Student: The target is the alginate biosynthesis transcriptional regulatory protein AlgB from Desulfovibrionaceae, possibly just one domain of it.

Target sequence: MAEPVVLVIDDEPQLRSNLRDCFEDYGFTVLTAICAEDALEMLLREKVDACTVDIRLPGMTGNEFIAKASRMRPQLKFVIYTGSWNYEIPGDLANAGVTPEEIFNKPCEDPEIIARTIERLIARGAAAPRH

Starting nanobody: QVQLQESGGGLVQPGGSLRLSCAASGSTSGIFMMGWYRQVPGKERELVATILDDGFAMFADSARGRFTISRGNAKNTVYLQMNNLKPEDTAVYYCWSQKPGATPEETWGQGTQVTVSS

All structures and binding effects here are predicted, and none come from measurements.

Numbering sequentially along each chain, the first trial is L52→Y in the nanobody's CDR2. What happens?

Tutor: The variant is a poorer predicted binder than the starting design. L52 rests against the target's K68, and tyrosine keeps that contact while also reaching the target's M72. The contacts don't explain the loss, but they show that touching more of the target is not automatically a gain. L52 stays.

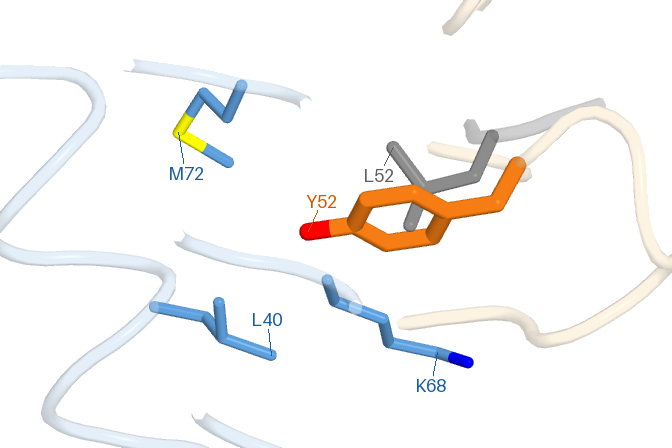
L52→Y beside target residues L40, K68 and M72, with the old side chain in gray, the new one in orange and the target's residues in blue. Each close-up shows one of several predicted models, with close polar atoms joined by dashes; only those that persist from model to model count as bonds in the text.

Student: What about D54→W, in the same loop?

Tutor: That is expected to hurt badly. D54 forms a salt bridge with the target's K68, whereas the tryptophan variant has no reliable predicted binding position. Losing the negative charge, adding a bulky ring, or both could be responsible. The aspartate is kept.

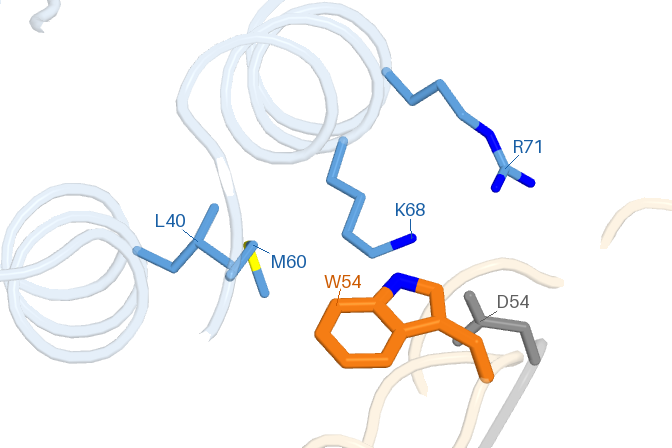
D54→W with target residues L40, M60, K68 and R71.

Student: How does P100→W in CDR3 fare?

Tutor: Predicted binding is about the same. Proline only grazes the target's R71, and so does tryptophan, despite its size. The binder's P104 gains a contact with the target's P74, without evident benefit, so the change is not carried forward.

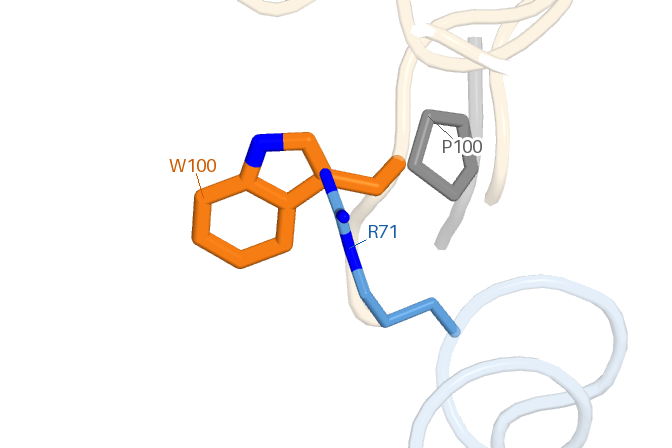
P100→W near the target's R71.

Student: And F32→V in CDR1?

Tutor: It outperforms the starting design in silico and becomes the best design so far. Phenylalanine lies against the target's R71 and M72, while valine merely brushes R71. Elsewhere, the binder's L52 and M58 now reach M72, and its D54 gains a salt bridge to R71, although its F56 loses touch with the target's E37. One reading is that removing the ring lets CDR2 settle more favorably against the helix bearing R71 and M72.

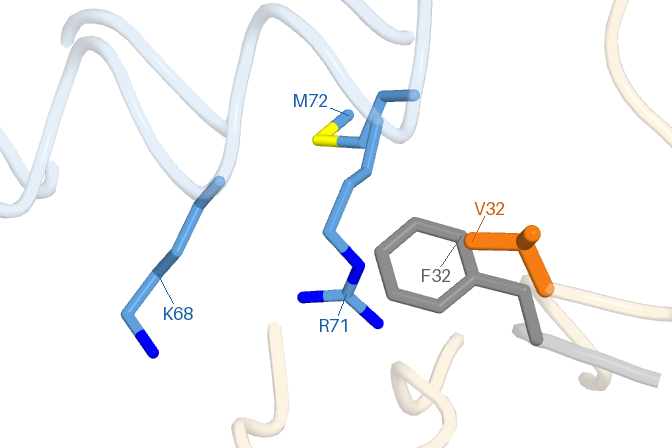
F32→V with target residues K68, R71 and M72.

Student: With V32 in place, what does L52→K do?

Tutor: The result is expected to be a much weaker binder. Leucine offers a nonpolar surface to the target's M72 and K68, and with lysine no dependable complex emerges. A positive charge so near the target's K68 and R71 is plausibly repelled. The change is dropped.

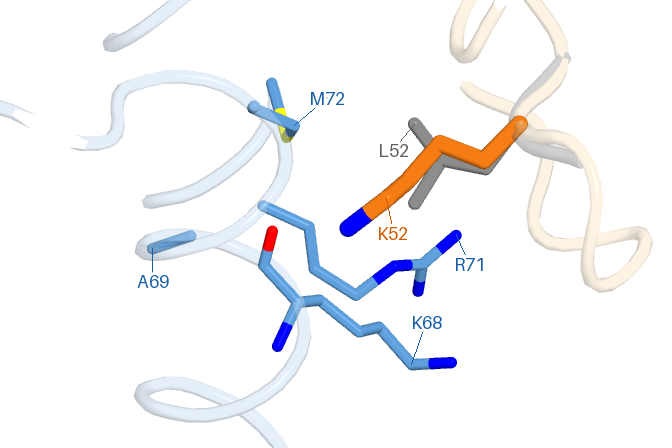
L52→K laid onto the earlier design's pose, with target residues K68, A69, R71 and M72.

Student: What comes of F56→Y in CDR2?

Tutor: This gives a better predicted binder, and it is now the best design so far. Both rings sit against the target's L40, M60 and K68, where an aromatic face suits the nonpolar side chains and the hydrocarbon stem of the lysine. The added hydroxyl may be more comfortable at a partly exposed edge, but no new hydrogen bond appears, so the contacts leave the gain unexplained.

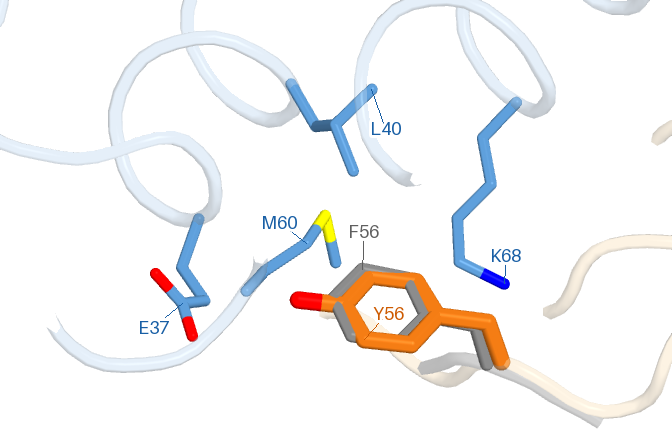
F56→Y with target residues E37, L40, M60 and K68.

Student: How does L52→Y do now that V32 and Y56 are present?

Tutor: It underperforms the best design so far in silico. Leucine contacts the target's K68 and M72. Tyrosine stays against K68 and makes a hydrogen bond to its backbone, but gives up M72. That may be a poor trade here, though it can't explain the earlier tyrosine result, where M72 was gained. Leucine remains.

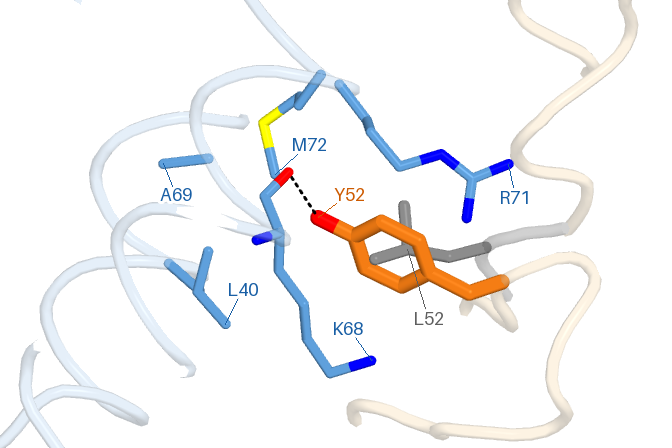
L52→Y with target residues L40, K68, A69, R71 and M72.

Student: What is the effect of A102→V in CDR3?

Tutor: It is expected to make little difference. Alanine skims the target's Q75, and the larger valine meets it more fully. A little extra nonpolar surface against a polar side chain apparently earns little, and the design keeps A102.

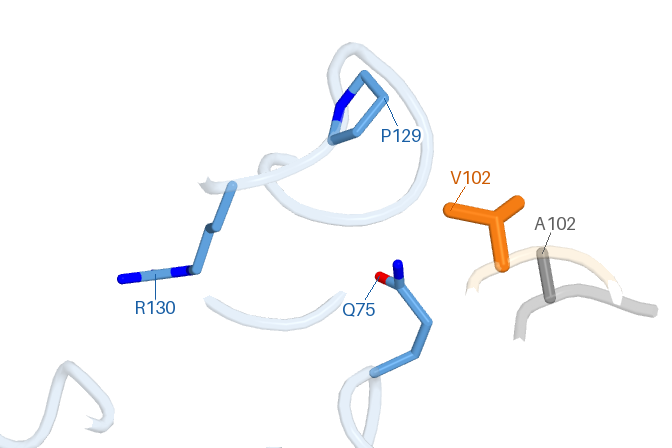
A102→V with target residues Q75, P129 and R130.

Student: And P100→Q?

Tutor: That change is expected to hurt. In the best design so far, P100 nestles against the target's P74, while glutamine leaves it and makes only a glancing contact with the target's R71. The binder's Q98 gains a hydrogen bond to the backbone of the target's M72, and its L47 reaches the target's L44, but these don't compensate. The lost P74 contact may matter, although tryptophan was tolerated in an earlier design that lacked it. Proline stays.

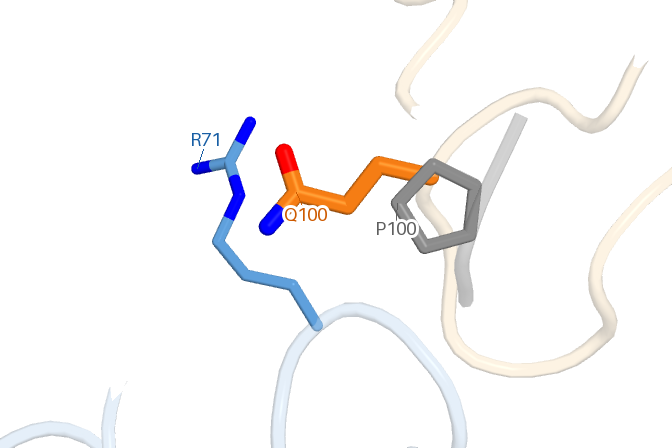
P100→Q near the target's R71, with the old binder laid onto the new pose.

Student: The next trial combines V32→I, M33→F, D53→F and Y56→F. How does it turn out?

Tutor: It is a far poorer predicted binder, and none of the changes is kept. In CDR1, I32 contacts the target's M72 where valine grazed R71, and F33 meets the target's L44 and M72 as methionine did. In CDR2, F53 lies against R71 in place of aspartate's salt bridge, while F56 keeps tyrosine's partners and adds the target's E37. The binder also loses its T50 contact with L44 and its R64 salt bridge to the target's E41.

The lost charge pairs are plausible causes, and Y56→F undoes an earlier gain, but this trial cannot apportion the blame.

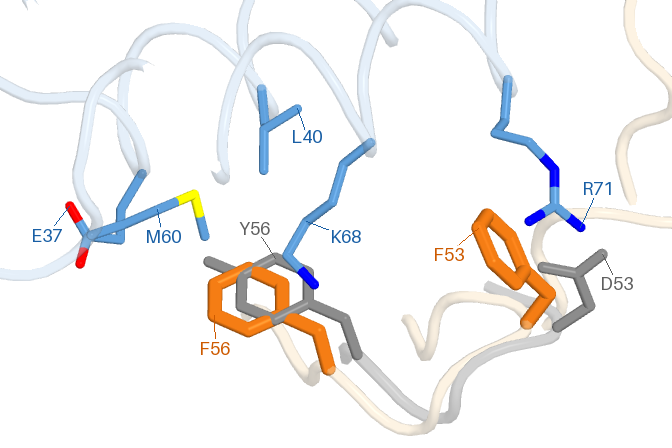
Y56→F and D53→F with target residues E37, L40, M60, K68 and R71.

Student: What does M33→L do alone?

Tutor: It performs about as well in silico as the best design so far. Methionine sits against the target's L44 and M72, and the shorter leucine touches both only lightly. A close fit here seems not to be essential. M33 is retained.

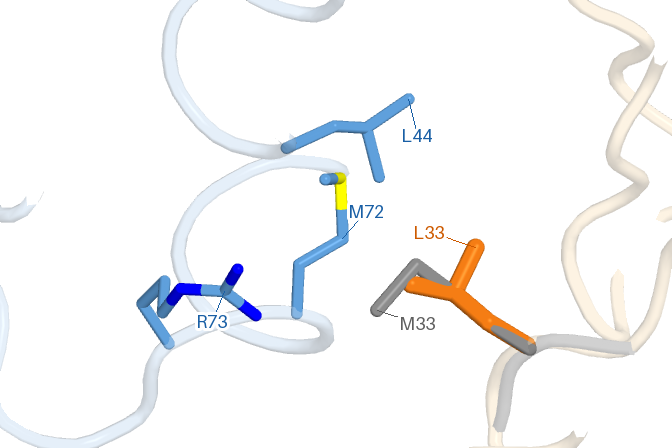
M33→L with target residues L44, M72 and R73.

Student: What about M33→L together with T50→V, L52→Y and E105→A?

Tutor: The combination is expected to be a stronger binder and becomes the best design so far. L33 holds the target's M72 but no longer L44. V50, in CDR2, keeps threonine's contact with L44 while replacing a hydroxyl with a methyl, a reasonable match for leucine. Y52 again gives up M72, leans on the target's K68 and hydrogen-bonds to its backbone. Position 105, in CDR3, has no consistent target contact before or after.

Alone, M33→L was neutral and L52→Y unfavorable, and the other changes were never isolated. The gain could come from those others or from how the changes fit together, so it belongs to the set.

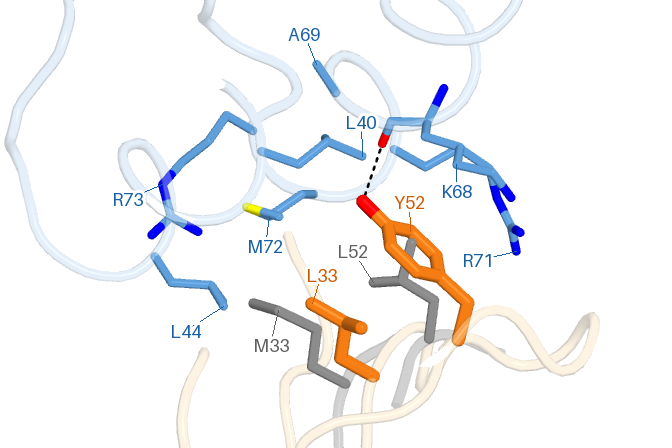
L52→Y and M33→L with target residues L40, L44, K68, A69, R71, M72 and R73.

Student: Starting from that design, how does Y56→G fare?

Tutor: It underperforms by a wide margin in silico. Tyrosine covers the target's L40, M60 and K68, and glycine, with no side chain, makes no lasting contact. The binder's M58 also loses the target's E41, while its L47 picks up the target's L44. Since phenylalanine and tyrosine both cover this patch, the ring looks like an anchor, though glycine may also loosen the loop. Y56 stays.

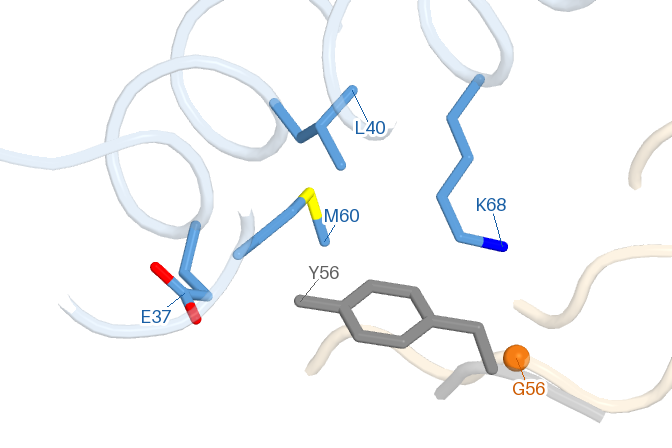
Y56→G with target residues E37, L40, M60 and K68.

Student: And M58→W, also in CDR2?

Tutor: Expect a much weaker binder. Methionine stretches across the target's L40, E41 and L44, whereas tryptophan retains only E41, and the salt bridge from the binder's R64 to E41 disappears. The binder's L47 and P100 gain contacts with the target's L44 and M72, respectively. The rigid ring probably cannot follow the helix surface as a flexible chain does, and it may shift the binder. Methionine is kept.

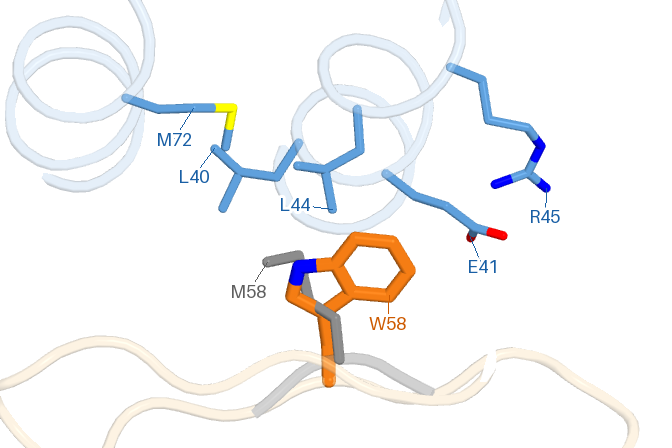
M58→W with target residues L40, E41, L44, R45 and M72.

Student: What happens with V32→I, V50→P, Y52→R and P100→L together?

Tutor: They are expected to hurt severely and are not adopted. Beforehand, V32 meets the target's R71, V50 its L44, Y52 its K68 and P100 its P74. Afterward, the complex is too uncertain to read contacts from. Arginine at 52 recalls the lysine trial, with a positive charge near K68 and R71, and proline at 50 could distort the strand leading into the loop. Neither explanation is isolated.

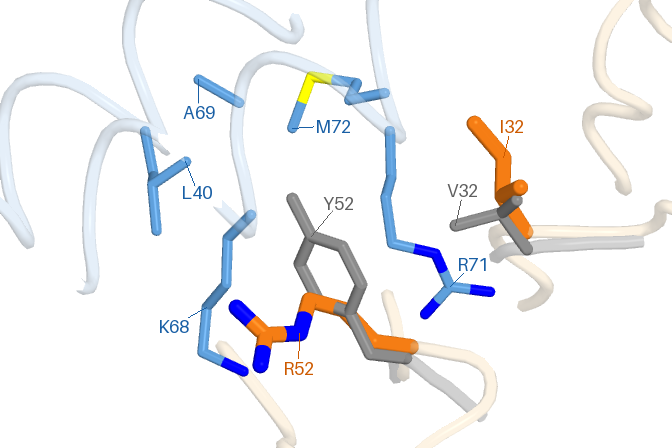
Y52→R and V32→I laid onto the earlier design's pose, with target residues L40, K68, A69, R71 and M72.

Student: Which design is best overall?

Tutor: The one carrying F32→V, M33→L, T50→V, L52→Y, F56→Y and E105→A. It is a far better predicted binder than the start, with a confidently modelled interface.

Final nanobody: QVQLQESGGGLVQPGGSLRLSCAASGSTSGIVLMGWYRQVPGKERELVAVIYDDGYAMFADSARGRFTISRGNAKNTVYLQMNNLKPEDTAVYYCWSQKPGATPAETWGQGTQVTVSS

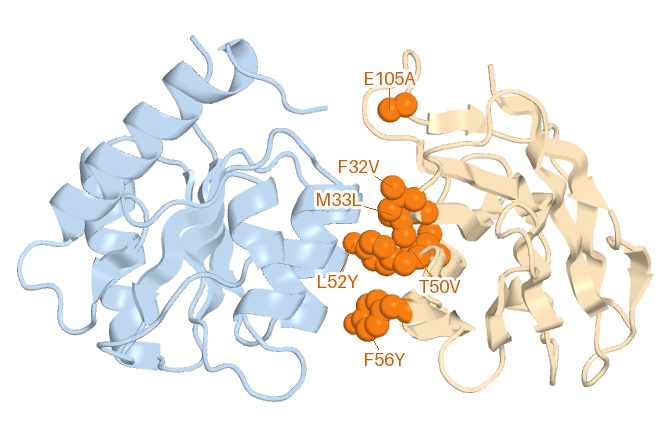
The whole final complex, with the target in pale blue, the binder in pale orange and the side chains that differ from the start as orange spheres.

Student: So what does this target want from a binder?

Tutor: The predictions favor nonpolar coverage of the target's L40, L44, M60 and M72, flanked by complementary charges, with CDR2 doing most of the work. On the binder, that means an aromatic at 56, preferably tyrosine, over L40, M60 and K68, and a flexible methionine at 58 along L40, E41 and L44. The acidic D53 and D54 pair with the target's R71 and K68, and the framework's R64 pairs with its E41.

Around that core, the predictions favor valine over phenylalanine at binder position 32, methionine or leucine at 33, and proline at 100 against the target's P74. Position 52 suits an uncharged side chain: leucine, or tyrosine when accompanied by L33, V50 and A105. They argue against a positive charge at 52, swapping the acids for aromatics, removing the ring at 56 or putting tryptophan at 58, and they give little reward for added bulk at the CDR3 positions tried.